The target is a bacterial ferrous iron transporter FeoA-like domain-containing protein.

Target sequence: MMPLSMANQGEPNIIKKVGGKDDVRSFLEKLGFVVGGTVTVISETNGNLIVNVKDSRVAIGKEMANKIMV

Starting nanobody, numbered sequentially along the chain: QVQLVESGGGLAKPGGSLRLSCVATGTFSDFPIMGWYRQAPGKDRELVAEILRDGRTNYADSVKGRFTISRDDAKNAVYLQMSDLKSEDTAVYYCNIEEFDLSLPVSQSERYWGQGTRVTVSS

All structures and binding outcomes here are computed predictions, not laboratory measurements.

What do the binder swaps F31Q, S107H and Q108L do? F31 in CDR1 has no steady contact. In CDR3, S107 pairs backbones with target A59, while Q108 touches target L31 and hydrogen-bonds to target S56.

Prediction: The candidate is disfavored and has no reliable pose to explain why. The parent sequence, meaning the best design so far, changes only when a candidate beats it.

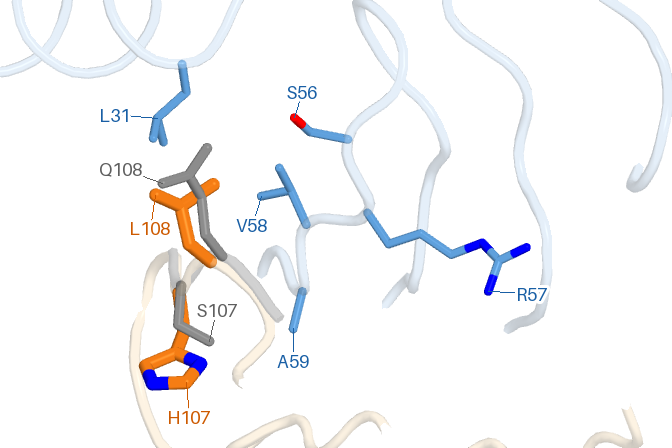
Q108L and S107H near target L31, S56 and A59, with old side chains gray, new ones orange and target residues blue. The close-ups each come from a single predicted structure, whose polar contacts are dashed; the text counts only contacts that most of the models share.

How do L52F and S109Y fare? L52 in CDR2 rests on target I42, and S109 lies against target R57, sharing a backbone hydrogen bond.

Prediction: A weaker binder is expected. Its placement is uncertain, so crowding by the rings is only a guess.

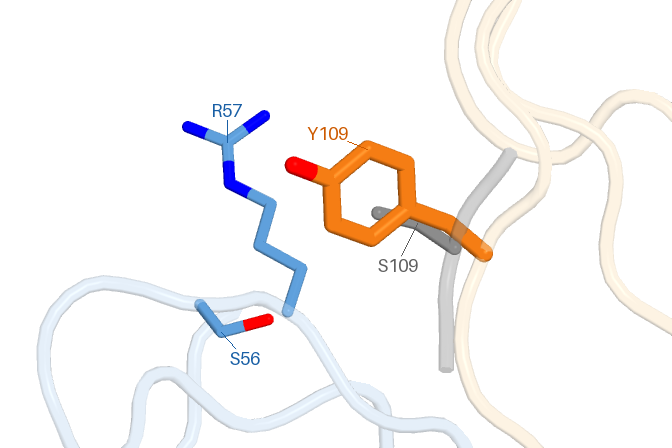
S109Y beside target S56 and R57.

What about Q108P with S109A, at the positions facing target L31, S56 and R57?

Prediction: The modelled interface improves, making this the parent sequence. P108 keeps target L31 without the S56 hydrogen bond, A109 retains both R57 interactions, and binder V106 leaves L31. Proline may stiffen the loop in a suitable shape.

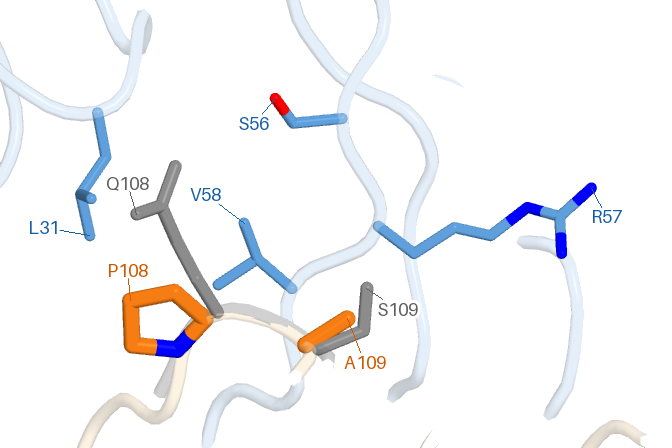
Q108P and S109A near target L31, S56 and R57.

What follows from F100Y and P108N? F100 in CDR3 covers target I50, R57, V58 and A59, and P108 touches target L31.

Prediction: The pair is predicted to be damaging. Y100 covers the same patch, but N108 leaves target L31 and only grazes R57 and V58. Losing proline's rigid, nonpolar ring may be the cost.

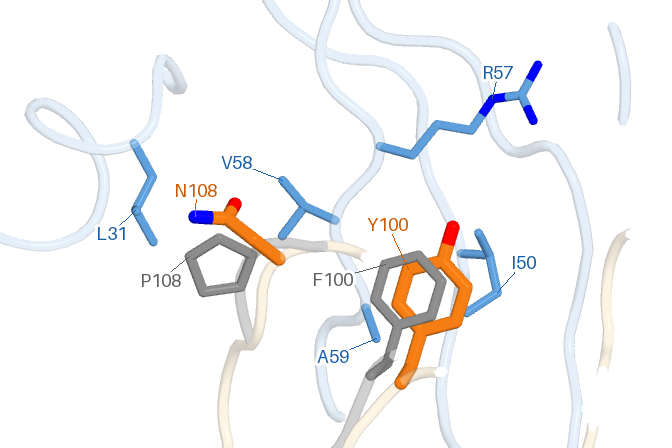
F100Y and P108N near target L31, I50 and R57.

Do P32T in CDR1 and E110Q in CDR3 matter, when neither old residue steadily touches the target?

Prediction: The calculation favors them, and both carry forward. Neither makes steady contact, but binder F31 now meets target T45, N48 and I50, while binder L102 and P105 lose packing on target N48 and M64, respectively. Removing proline may let CDR1 settle closer.

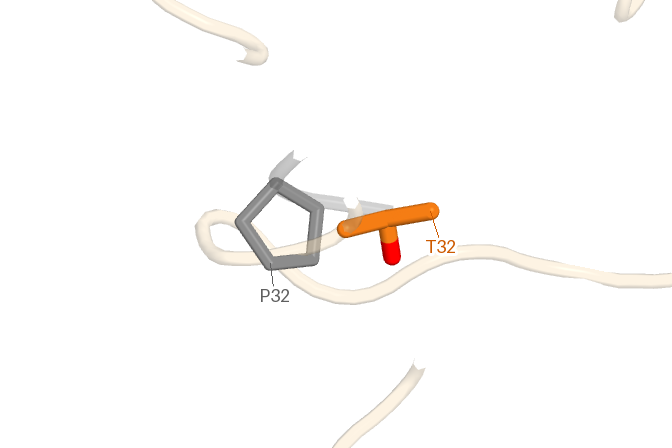
P32T, with no target residue close enough to draw.

How do E98D, V106A and A109F behave in CDR3? E98 packs and forms a salt bridge with target R57, which A109 also contacts. V106 sits against target F27, L28 and I60.

Prediction: The modelled interface deteriorates sharply. D98 keeps only the salt bridge, A106 loses target L28, and F109 adds no contacts. The shorter side chains probably leave gaps, although binder P105 regains target M64.

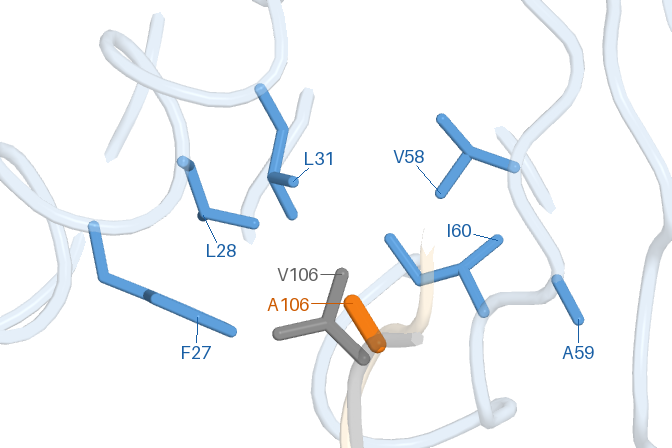
V106A beside target F27, L28 and I60.

What happens with F31M, I33T and S107D? F31 touches target T45, N48 and I50, I33 rests on target R57, and S107 pairs with target A59.

Prediction: A much weaker binder is expected. M31 loses target N48, T33 scarcely reaches R57, and D107 keeps its backbone bond. Thinner CDR1 packing or the added charge may be responsible.

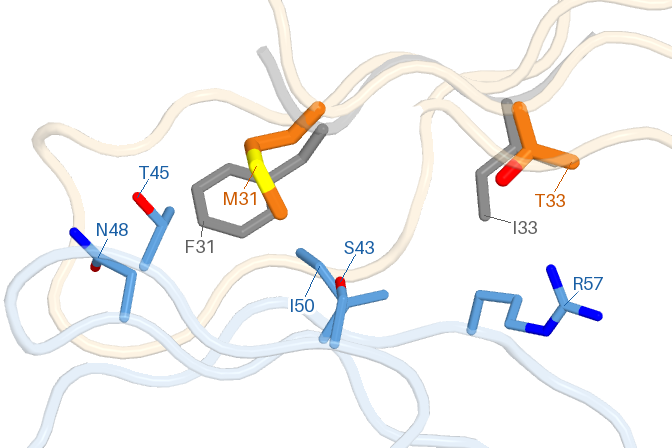
F31M and I33T near target T45, N48, I50 and R57.

What do I33F and P108F change? I33 contacts target R57, and P108 now meets target F27 and L31.

Prediction: The candidate is disfavored. F33 adds target I42 and I50, and F108 trades target F27 for V58, but binder F31 loses all its packing. One ring seems to displace another.

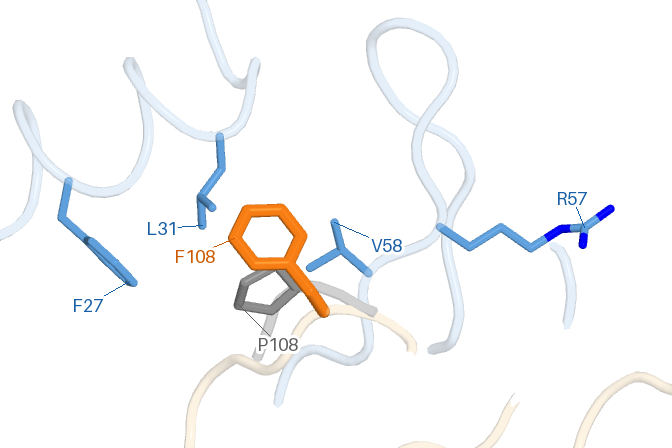
P108F near target F27, L31 and V58.

How do L102A and S107E compare? L102 in CDR3 brushes target N48 and A59, and S107 bonds to the A59 backbone.

Prediction: They are predicted to be very damaging. A102 still grazes target N48 and E107 keeps the backbone bond, so the contacts explain little.

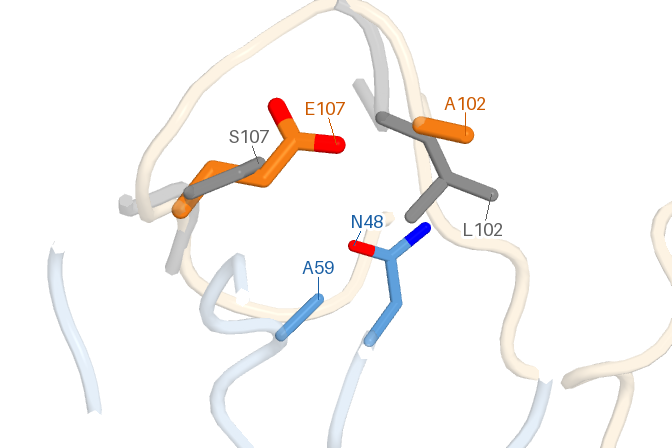
S107E and L102A beside target N48 and A59.

What of F31L, F100L and S107V? The two rings share target I50 and cover its neighbors, while S107 pairs with target A59.

Prediction: The calculation strongly disfavors this candidate. No dependable pose emerges, leaving the cause open.

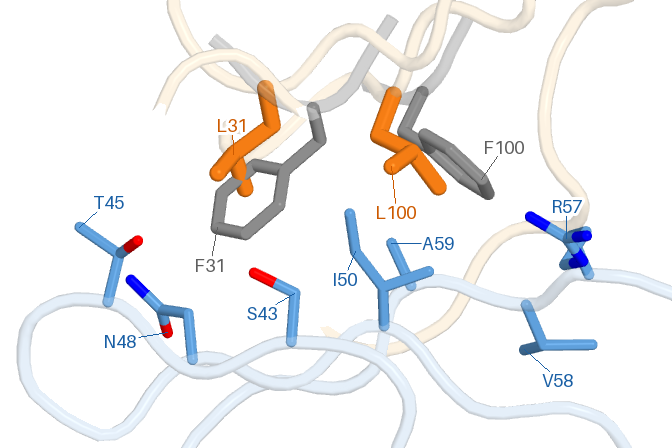
F100L and F31L near target T45, I50 and A59.

How do F31Y, R56N and F100M fare? F31 covers target T45, N48 and I50, and F100 covers target I50 and R57 through A59. R56 in CDR2 initially hydrogen-bonds to target Q9 and the I42 backbone.

Prediction: A stronger binder is expected, and it becomes the parent sequence. Y31 keeps target T45 and I50, M100 keeps the whole patch, and N56 merely brushes target Q9. Binder L102 regains target N48, and binder R111 no longer sits near the like charge of target R57. Flexible methionine may fit better, but no swap can be credited alone.

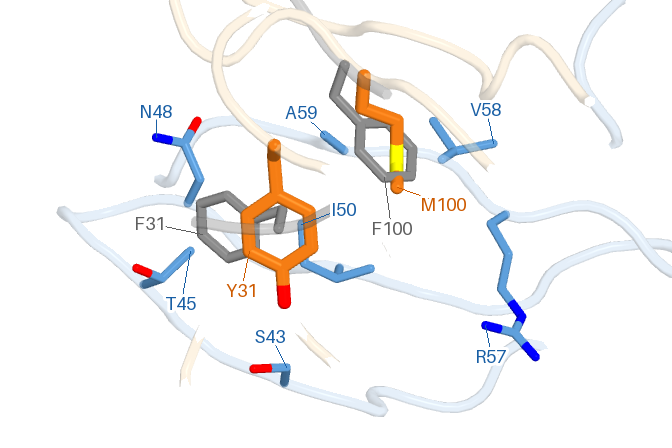
F100M and F31Y near target T45, I50 and R57.

What do I33D and A109D bring? I33 grazes target I42, I50 and R57, and A109 packs and pairs with R57.

Prediction: The modelled interface deteriorates greatly. D109 keeps its contacts and D33 forms a salt bridge with target R57, but binder E98 loses its own bridge and packing. The acids probably compete and repel each other.

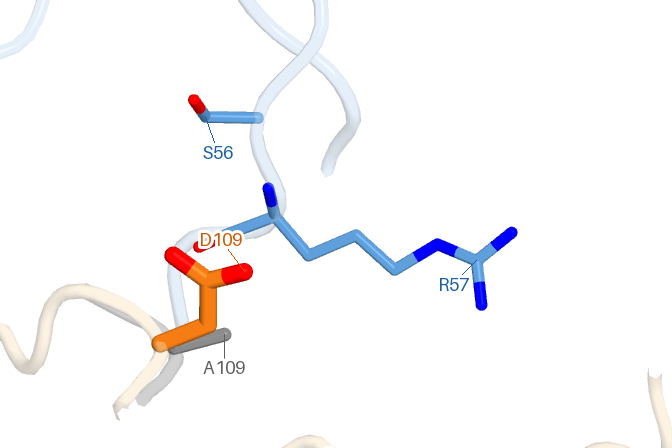
A109D beside target S56 and R57.

What happens with D54S and L102S? D54 in CDR2 skims target S43, and L102 rests on target N48.

Prediction: This pair is disfavored. Neither serine makes steady contact, binder Y31 shifts from target T45 to A59, and binder E98 loses packing on target R57. Leucine may help seat the neighboring side chains.

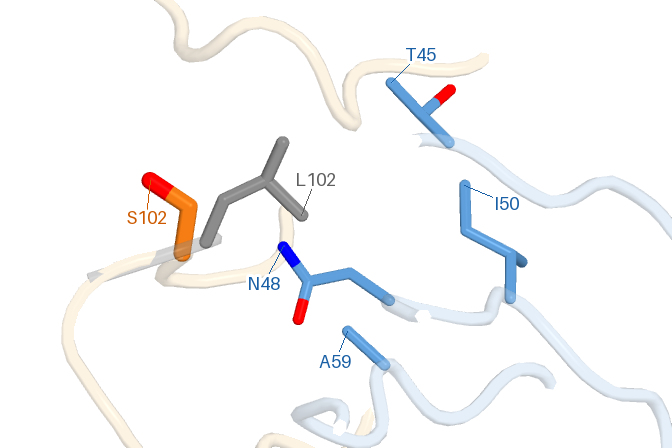
L102S near target T45, N48 and I50.

How do M100K and S107W behave? M100 covers the patch around target I50, and S107 pairs with target A59.

Prediction: A far weaker binder is expected, with no trustworthy pose. Burying a charge or accommodating a large ring could each be costly.

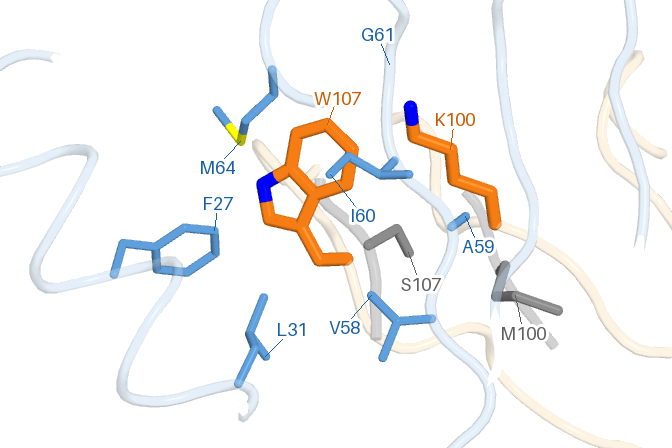
S107W and M100K near target V58, A59 and I60.

What about L52N with L102K? L52 lightly touches target I42 and S43, and L102 leans on target N48.

Prediction: The swaps are predicted to be highly damaging. N52 only grazes target S43, K102 has no steady partner, and binder Y31 loses target T45. Polar replacements apparently sacrifice useful packing.

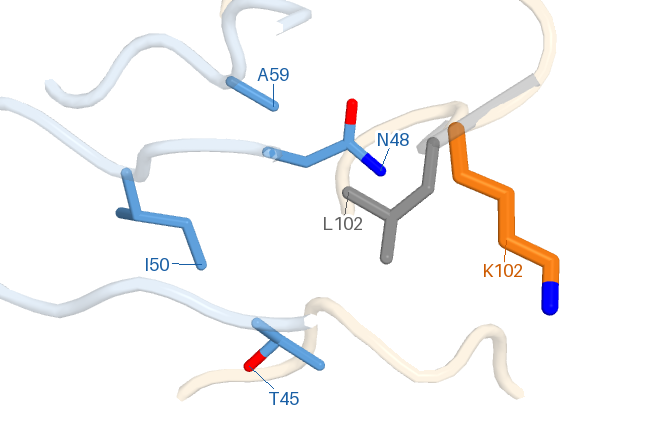
L102K near target T45, N48 and I50.

What do L102Q and P105T do? L102 contacts target N48, and P105 in CDR3 shares a backbone bond with target G61.

Prediction: The modelled interface deteriorates. T105 keeps that bond and adds target M64. Q102 moves onto target I50, perhaps displacing binder Y31, which loses both I50 and T45.

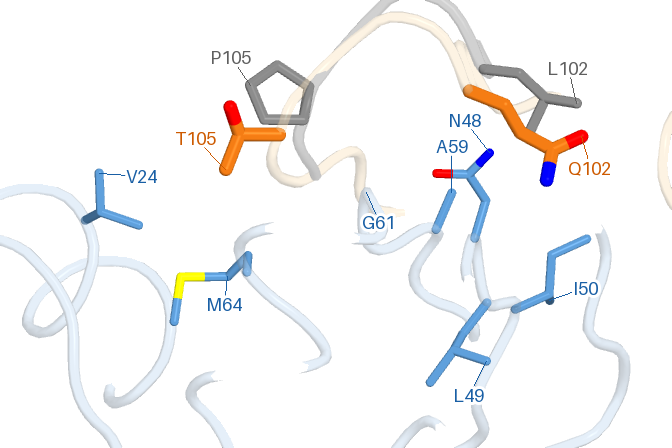
P105T and L102Q near target N48, I50, G61 and M64.

How do M100I and V106W fare? M100 spans target I50 and R57 through A59, while V106 nestles among target F27, L28, I60 and M64.

Prediction: The calculation heavily disfavors them. I100 keeps only target I50 and A59, and W106 only F27, though binder Y31 gains a hydrogen bond to target S43. Isoleucine probably lacks reach, and tryptophan seems too large.

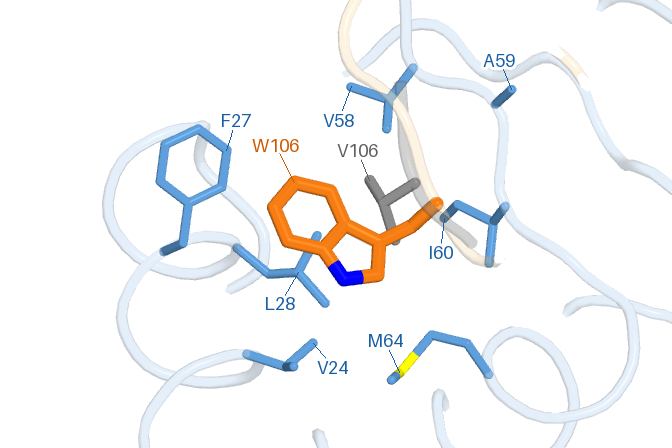
V106W beside target F27, L28, I60 and M64.

What follows from Y31V, D54N and E98W? Y31 packs on target T45 and I50, D54 grazes target S43, and E98 forms a salt bridge with target R57.

Prediction: A much weaker binder is expected. V31 makes no steady contact, N54 still grazes target S43, and W98 touches target S56 and R57 without a salt bridge. Binder M100 and L102 also lose contacts, suggesting wider disruption.

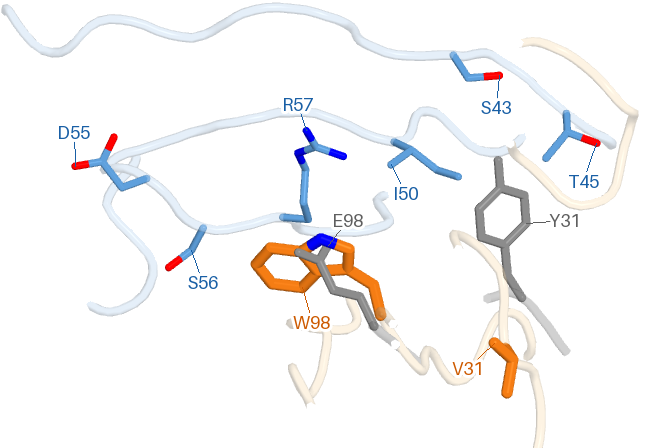
E98W and Y31V near target T45, I50 and R57.

The best design carries F31Y, P32T, R56N, F100M, Q108P, S109A and E110Q. It is predicted to bind far better than the start, with a confidently modelled interface.

Final sequence: QVQLVESGGGLAKPGGSLRLSCVATGTFSDYTIMGWYRQAPGKDRELVAEILRDGNTNYADSVKGRFTISRDDAKNAVYLQMSDLKSEDTAVYYCNIEEMDLSLPVSPAQRYWGQGTRVTVSS

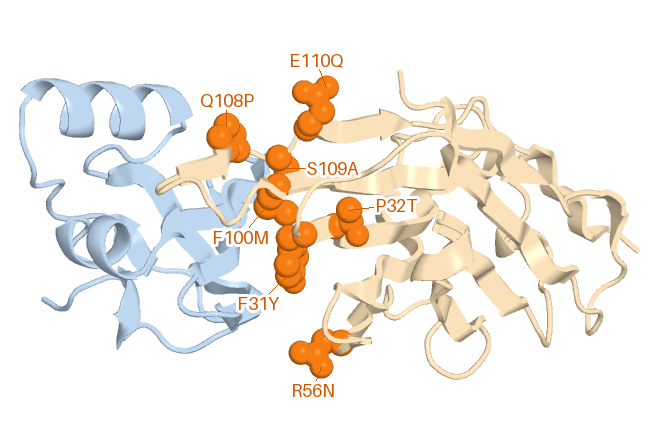
The whole final complex, with the target pale blue, the binder pale orange and side chains that differ from the start as orange spheres.

Because swaps always come in groups, advice on single positions is inferred. The predictions favor a CDR3 whose backbone pairs with target G61, A59 and R57 through binder P105, S107 and A109, with small side chains at 107 and 109. Binder E50 and E98 supply the acids that target R57 needs.

Packing is best served by an aromatic ring at binder 31 against target T45 and I50, a long nonpolar M100 across target I50 and R57 through A59, and L102 on target N48. Compact V106 suits the hydrophobic patch of target F27, L28, I60 and M64, and rigid P108 suits target L31.

The calculations argue against extra acids around target R57, charge at binder 100 or 107, polar replacements for L102, and either shrinking or greatly enlarging V106. They also disfavor new contacts that come at the expense of established ones.